# Nanobody mutations against a phage tail protein

The target is a phage tail protein from Aeromonadaceae.

Target sequence: MNVTLNSVLLPDDLVWRDEFEWAPVEQVVTPTLSGALLVEETAKPEGRPLTLSGHCSRAKVQELKVLEAQVARLMTLTLLDGVARTVMWRRPGVVAMPLIEMADPEGGDPYALTLNLTEVTP

Starting nanobody, numbered sequentially along the chain: QVQLVESGGGLVQAGGSLKVSCAASGRTSGIYFTAWFRQAPGKEREFVSGILTTGRTYYADSVKGRFTISRDNTKNTVSLQMDSLKPEDTAVYYCAAVVDLGYFGHRRSNQIYWGQGTQVTVSS

The two are predicted to dock like this:
């Protein structure tokens, strides 16, 4: 099973840091003067965050940066659960830093990677 | 405080094989990435290979398919098996360990420790 963003192969050990920090229903509760509660709920049709963290090569960062540069791009994210999700970047979408700073880095050099995405309705 | 000691360097004929090892001692529990670098005379130090504590490995393009990095957690040792050696692989090979110092505010902090290096010479 491959982890992909469009045609770009991702590391299969990325951690979805905010997987359980989102609910599909928004609730607002307002106390009233009578002491009763006004409870208002609405469905959230989109906006689930996916903050994916891990490590990759410099070459992979460069590949992802090309994808990030596209304006208003809808993308397909497939994780190890096999579920295809329609996503967009939460900008800055590709955050990367080298594990060891070198003056002349090459494509195989290791980077820490964070991908900032949000799930959207196609 | 992490000390790194490289071993296994030497002279080898082109096409041959050599294994270098890096033993870590001291406060090693914070090491999350161990890497090999090399520096040839008149050149800048360059990344060769590295390994995360998770087991994921990284290789410079010039060594992919010829070098294999591995880790023995019980001995706190990282080794680099170098096969199909070429004269251009001649260099001093340095071990480096990256230790996670945690966060200051929202910024991650690392400390890098270096070994003294071991000479690898590949004759034609």
């Amino acid at each position: 099973m491959n982890v992909t963003l469009n045609s770009v192969l991702l590391p299969d050990d990325l951690v979805w840091r905010d997987e359980f920090e989102w609910a599909p229903v928004e609730q607002v509760v307002t106390p009233t003067l009578s002491g009763a509660l006004l409870v208002e709920e609405t469905a959230k049709p989109e906006g689930r965050p996916l903050t994916l963290s891990g490590h990759c090569s410099r070459a992979k960062v460069q590949e992802l940066k090309v994808l990030e540069a596209q304006v208003a791009r809808l993308m397909t994210l497939t994780l190890l659960d096999g579920v295809a999700r329609t996503v967009m970047w939460r900008r800055p979408g590709v955050v990367a830093m080298p594990l060891i700073e070198m003056a002349d880095p090459e494509g195989g050099d290791p980077y820490a990677l964070t991908l900032n995405l949000t799930e959207v309705t196609p | 405080q992490v000390q790194l000691v490289e071993s296994g360097g030497g002279l080898v004929q082109a096409g041959g094989s050599l294994k270098v090892s890096c033993a870590a001692s001291g406060r090693t529990s914070g090491i999350y990435f161990t890497a090999w670098f090399r520096q040839a005379p008149g050149k800048e130090r360059e990344f060769v290979s590295g390994i995360l504590t998770t087991g994921r490995t990284y290789y410079a393009d010039s060594v992919k398919g010829r070098f294999t990095i591995s880790r023995d957690n019980t001995k706190n040792t990282v080794s680099l098996q170098m096969d199909s050696l070429k004269p251009e692989d001649t260099a001093v090979y340095y071990c480096a360990a990256v230790v996670d110092l945690g966060y200051f505010g929202h910024r991650r902090s690392n400390q890098i420790y270096w070994g003294q290096g071991t000479q690898v010479t590949v004759s034609s």

All structures and binding effects here are predictions drawn from computer-modelled interfaces, not measurements.

## I112->L

The mutation I112->L is expected to weaken the complex with the target. In the starting nanobody, I112 of CDR3 rests against I100, in a target loop, whereas the mutant cannot be placed on the target with confidence. Leucine has the same size and hydrophobic character as isoleucine and differs in where it branches. Without a reliable pose, it is unclear why so small a change matters, and I112 stays.

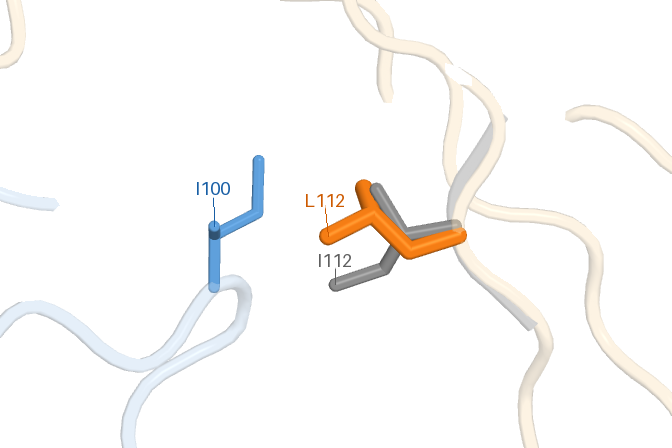
I112->L beside target I100, with the mutant laid onto the earlier pose, the old side chain in gray, the new one in orange and the target residue in blue. Only one of the repeated predictions is pictured each time, with dashes for its possible hydrogen bonds; the discussion ignores those that don't recur across predictions.

## A35->D and Y58->R

With A35->D and Y58->R, the binder is predicted to underperform the parent sequence, the best design so far, by a wide margin. A35 of CDR1 only grazes target I100. Y58 of CDR2 lies against target C56, S57 and P110 and hydrogen-bonds to the C56 backbone. The mutant has no dependable pose. Both mutations bring a charge to an uncharged surface, where shedding water is probably costly, but their shares cannot be separated. Neither is kept.

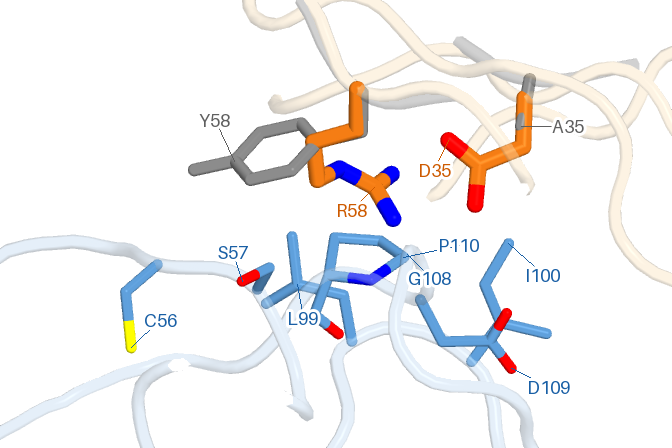
Y58->R and A35->D laid onto the earlier pose, near target residues including C56, S57, I100 and P110.

## Y58->F

The predicted outcome of Y58->F is a gain in binding to the target. The hydrogen bond to the target's C56 backbone disappears, but the ring keeps its contacts with C56, S57 and P110 and now meets H55 as well. Nearby, binder T54 gains a hydrogen bond to target D13. The ring therefore seems to matter more than the hydroxyl, whose removal may let CDR2 settle more comfortably against the target strand. This mutant becomes the parent sequence.

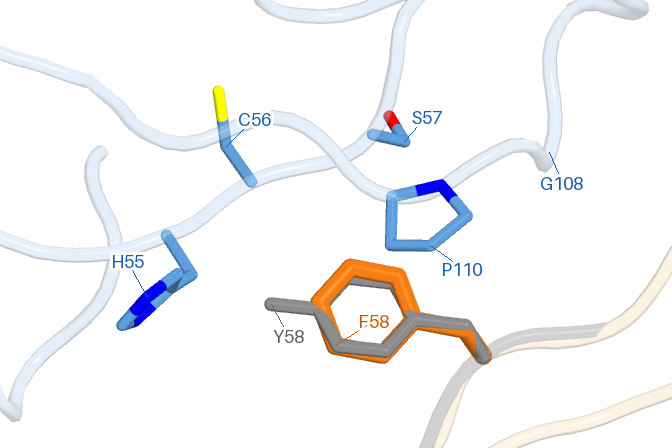
Y58->F among target H55, C56, S57, G108 and P110.

## F58->G and I112->F

For this binder, pairing F58->G with I112->F is predicted to hinder binding severely, and no trustworthy pose emerges. Glycine removes the ring that covers target H55, C56, S57 and P110, while phenylalanine adds bulk where the binder meets target I100. An emptied contact and a crowded one are both plausible causes, and the pair does not distinguish them. Both mutations are dropped.

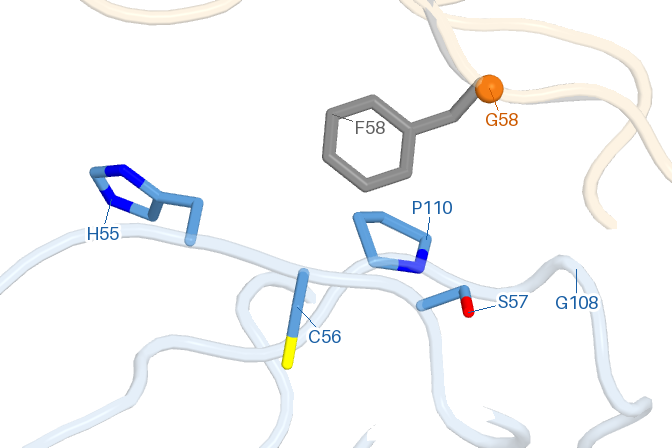
F58->G laid onto the earlier pose, facing target H55, C56, S57, G108 and P110.

## Y103->P

The modelled grip of the Y103->P mutant on the target neither tightens nor loosens. Y103 of CDR3 makes only a glancing contact with target R17, and proline makes no lasting contact at all. An aromatic ring this peripheral apparently contributes little, and the loop seems to tolerate the stiffer backbone. The parent sequence keeps Y103.

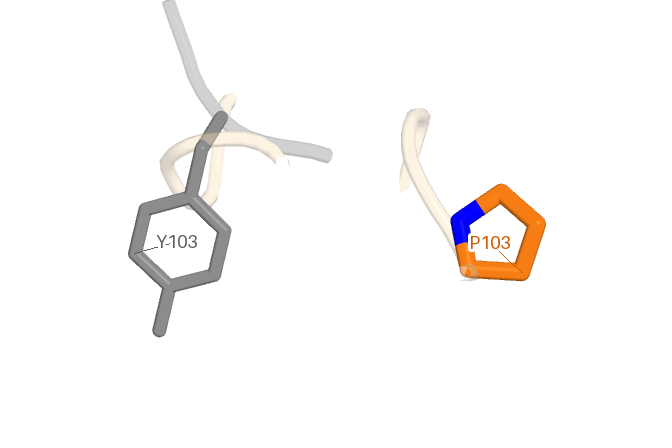
Y103->P, with the earlier binder laid onto the new pose and no target residue close enough to be drawn.

## R56->S

The mutation R56->S is expected to leave the complex with the target essentially unchanged. R56 of CDR2 leans on target P11 and D13, forms a salt bridge with D13 and hydrogen-bonds to the H55 backbone. Serine merely brushes target D12, and the bond from binder T54 to D13 also goes.

The lost contacts would suggest a penalty. One possible reason for its absence is that arginine's polar bonds here barely repay the cost of displacing water and fixing a long side chain. R56 is retained.

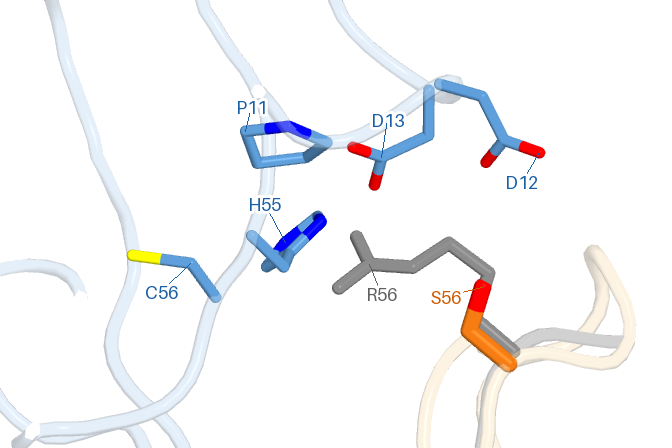
R56->S near target P11, D12, D13, H55 and C56.

## R56->S and V98->M

Carrying both R56->S and V98->M, the binder is predicted to underperform the parent sequence. S56 has no stable contact, and binder T54 again loses its bond to target D13. In CDR3, V98 sits against target I100, but the longer methionine lies against L99 instead. Binder I112 loses I100 and binder F58 loses H55, although framework F47 picks up I100.

Because R56->S alone is neutral in the same parent sequence, suspicion falls on V98->M, by itself or in combination. The compact valine probably fits better beside I100. Neither mutation is carried forward.

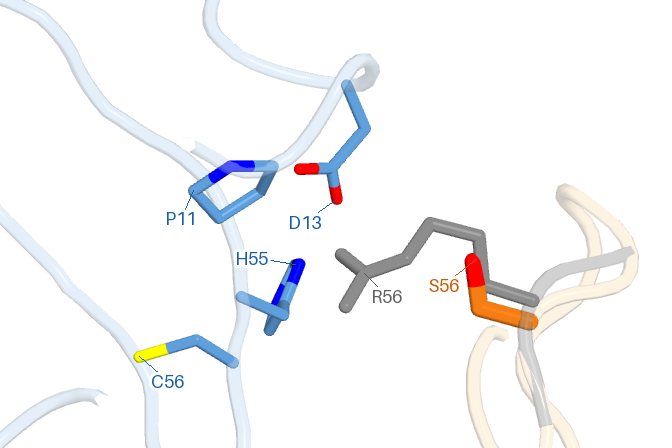
The R56->S mutation of this pair, near target P11, D13, H55 and C56.

## Y59->K

The computed outcome of Y59->K is no real change in binding to the target. Tyrosine and lysine alike only skim target G108. Although this CDR2 position adjoins F58, it has little hold on the target, which probably explains why a ring can give way to a charge. Y59 remains.

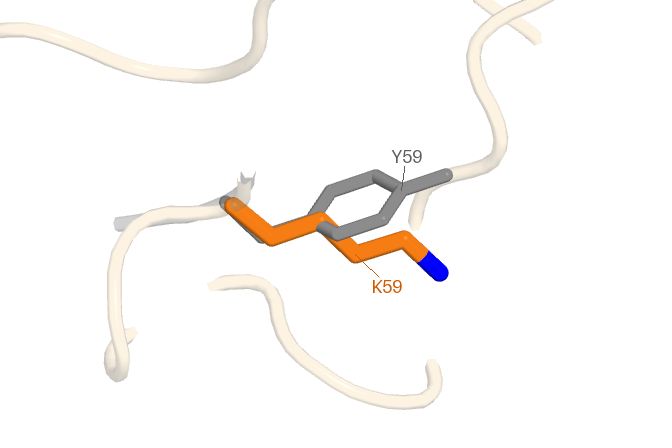
Y59->K, with no target residue near enough to appear.

## G102->P and I112->V

For this binder, G102->P together with I112->V is predicted to help binding. Position 102 of CDR3 has no persistent target contact as either glycine or proline, and V112 meets target I100 just as isoleucine does. The contacts thus leave the gain unexplained. Proline may restrict the loop to a useful shape, or the smaller valine may fit more easily, but neither is tested alone. Both mutations enter the parent sequence.

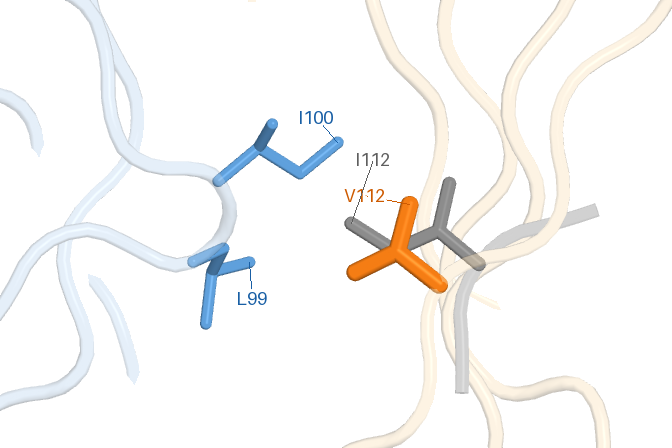
I112->V next to target L99 and I100.

## R107->Y

The grip of the R107->Y mutant on the target is expected to stay about the same. Neither side chain at this CDR3 position engages the target consistently, so exchanging a positive charge for an aromatic ring has no evident interaction to make or break. The parent sequence keeps R107.

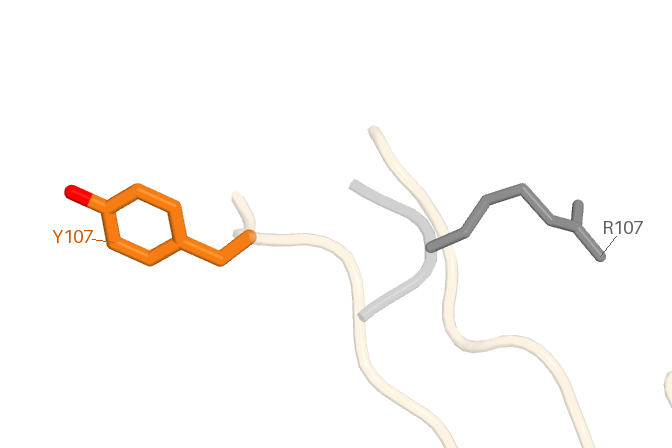
R107->Y, with the earlier binder laid onto the new pose and no target residue within drawing range.

## Y32->S

The mutation Y32->S is expected to weaken the complex with the target. The CDR1 tyrosine lies against target H55 and L99, and serine holds on to neither. A new backbone hydrogen bond between binder D61 and target E106 does not make up the difference. Since serine retains a hydroxyl, the loss probably reflects the reach and nonpolar surface of the ring. Y32 stays.

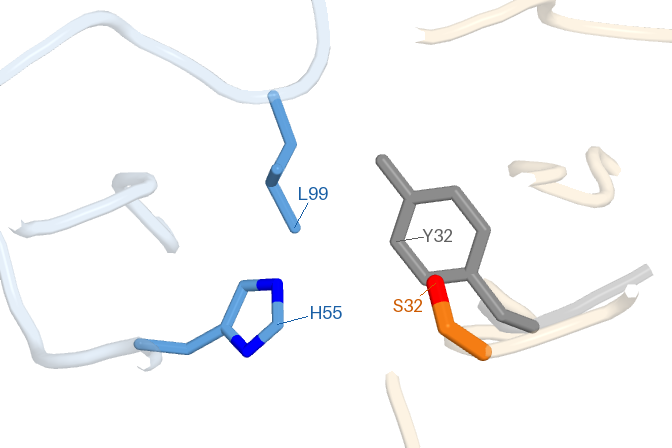
Y32->S opposite target H55 and L99.

## L52->G and R108->T

With L52->G and R108->T, the binder is predicted to fall far short of the parent sequence, and its placement on the target becomes uncertain. L52 of CDR2 presses against target H55, whereas R108 of CDR3 has only a faint contact with target M97. Glycine removes the more substantial contact and may also loosen the CDR2 backbone. That makes it the likelier cause, though the pair cannot establish this. Both mutations are discarded.

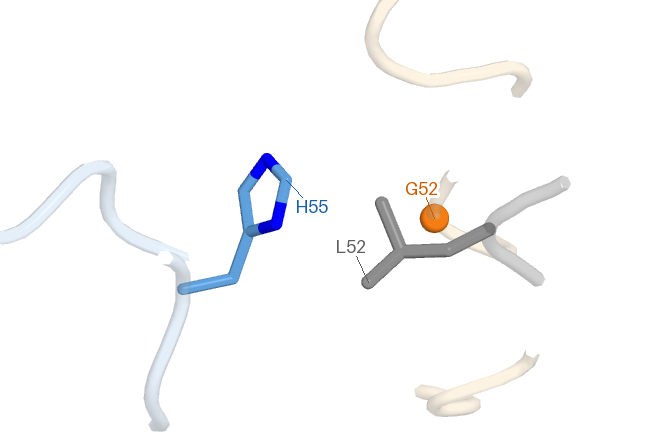
L52->G beside target H55.

## F58->N

The predicted outcome of F58->N is a large loss of binding to the target, with no reliable pose remaining. Asparagine offers a small polar amide in place of the broad ring that spans target H55, C56, S57 and P110. This single mutation isolates position 58 and agrees with the earlier pairs containing arginine or glycine there. The site appears to need an aromatic face, and F58 is kept.

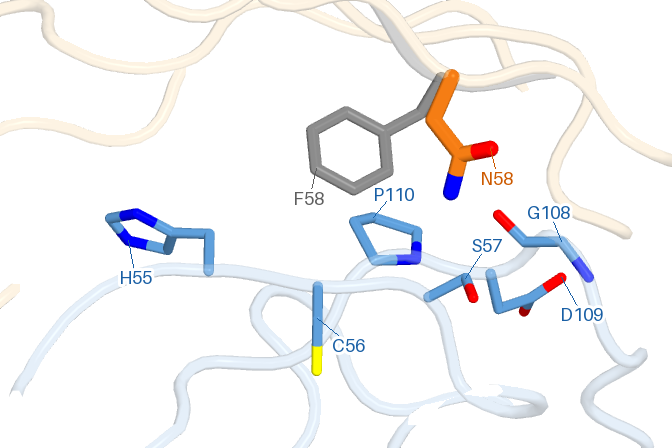
F58->N laid onto the earlier pose, among target H55, C56, S57, G108, D109 and P110.

## F33->L and R56->N

For this binder, the combination of F33->L and R56->N is predicted to hinder binding. In CDR1, F33 contacts target L99 and P110, while leucine keeps L99 and exchanges P110 for I100. N56 hydrogen-bonds to target D12 but gives up arginine's contact with P11, its salt bridge to D13 and its bond to the H55 backbone. Binder V112 also loses target I100.

The earlier tolerance of serine at 56 hints that the missing ring at 33 matters, but asparagine may carry its own cost. Neither mutation is adopted.

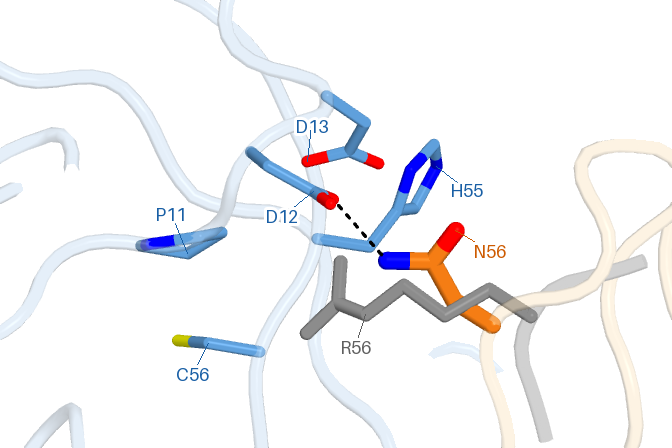
R56->N near target P11, D12, D13, H55 and C56.

## V112->E

The modelled grip of the V112->E mutant on the target is neither tighter nor looser. Glutamate still lies against target I100, perhaps using its methylene groups while the carboxylate stays in water. Position 112 therefore does not seem to require a hydrophobic or branched residue, which makes the earlier leucine result harder to explain. V112 remains in the parent sequence.

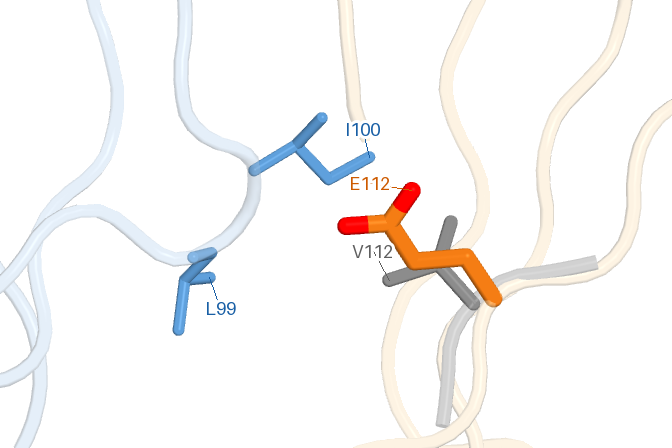
V112->E alongside target L99 and I100.

## L52->I and V112->I

Together, L52->I and V112->I are expected to weaken the complex with the target. I52 still meets target H55, but I112 only brushes I100. Binder R56 gains a salt bridge to target D12 and loses its hydrogen bond to the H55 backbone. Branching nearer the backbone at 52 may shift CDR2, while restoring isoleucine at 112 may undo part of the earlier gain. Either could be responsible, and both are set aside.

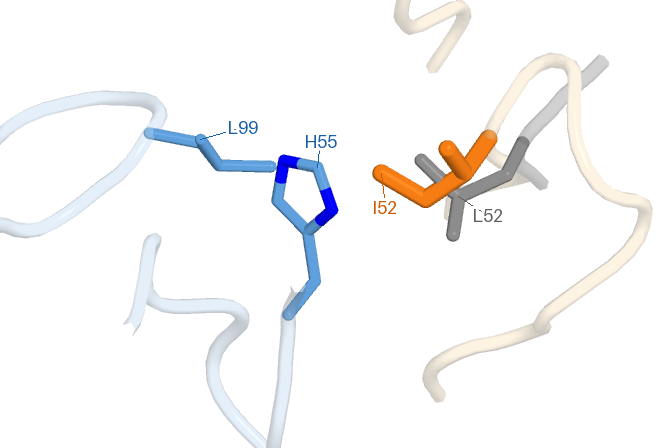
L52->I near target H55 and L99.

## R56->K

With R56->K, the binder is predicted to outperform the parent sequence. Here arginine touches target P11, forms a salt bridge with D13 and hydrogen-bonds to the H55 backbone. Lysine gives up P11 but keeps both polar interactions, lies along D13 and adds a salt bridge to D12. Binder F33 also gains contact with target I100.

Lysine's compact charged tip probably suits the adjacent aspartates better than arginine's broad, flat group. Since serine performs like arginine, the placement of the charge seems to count for more than its mere presence. K56 joins the parent sequence.

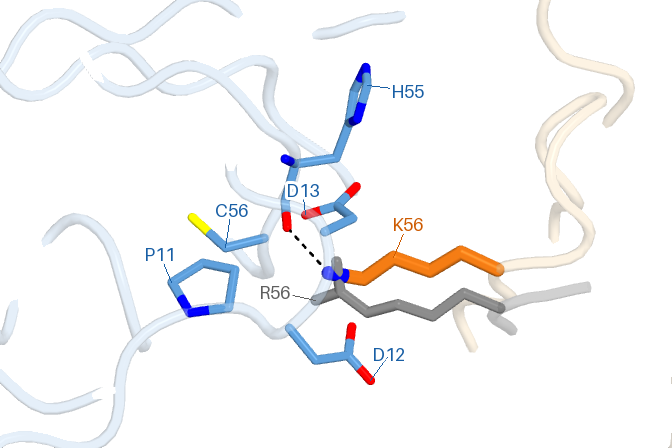
R56->K among target P11, D12, D13, H55 and C56.

## K56->H

The computed outcome of K56->H is a loss of binding to the target. Histidine hydrogen-bonds to target D12 and stays against D13, but the salt bridges and the bond to the H55 backbone disappear. Binder Y32 also loses target L99. Shorter and mostly uncharged at neutral pH, histidine probably cannot reproduce lysine's fit to the acidic loop. K56 is retained.

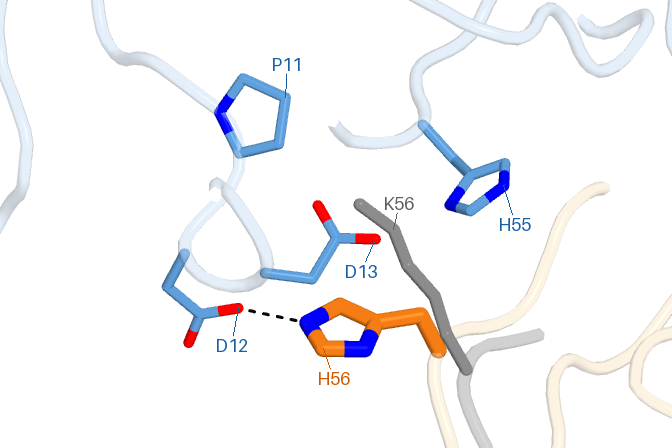
K56->H near target P11, D12, D13 and H55.

## The final design

The best design carries R56->K, Y58->F, G102->P and I112->V. It is predicted to bind far better than the starting nanobody, and its modelled interface is moderately confident.

Final sequence: QVQLVESGGGLVQAGGSLKVSCAASGRTSGIYFTAWFRQAPGKEREFVSGILTTGKTFYADSVKGRFTISRDNTKNTVSLQMDSLKPEDTAVYYCAAVVDLPYFGHRRSNQVYWGQGTQVTVSS

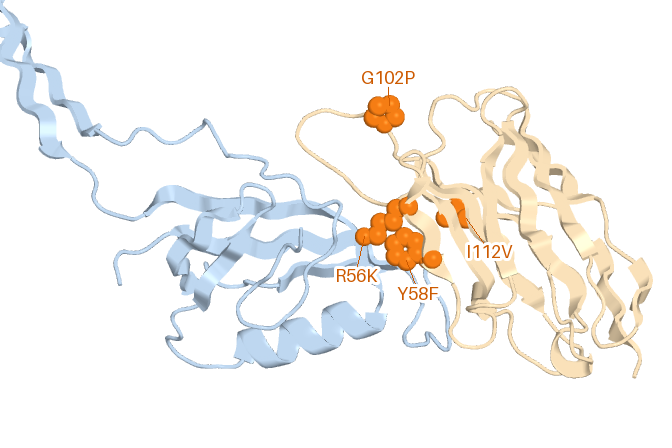
The whole final complex, with the target in pale blue, the binder in pale orange and the side chains that differ from the start as orange spheres.

## What this target wants from a binder

The predictions favor aromatic and aliphatic cover for the target's strand residues H55, C56 and P110. Binder position 58 is the clearest case, with phenylalanine preferred to tyrosine and asparagine strongly disfavored. Leucine at 52, against H55, is worth keeping, although its replacements appear only in pairs.

The target's loop residues L99, I100 and M102 call for nonpolar partners too. The ring of binder Y32 covers L99, F33 spans L99, I100 and P110, and compact V98 meets I100. Framework F37, F47 and W114 extend this cover across I100, M102, D109 and P110, but are never mutated. Also untested is binder E46, which sits close to the like charge of target E106.

At the target's acidic D12 and D13, the predictions favor lysine at binder position 56 over arginine or histidine. They also favor P102 and V112 as a pair, for reasons the contacts do not reveal. The substitutions tried at binder positions 59, 103 and 107 make little difference.

The changes to avoid, on these predictions, are small or polar replacements for the rings at 32 and 58, leucine at 112 and, less certainly, a longer side chain at 98 or glycine at 52.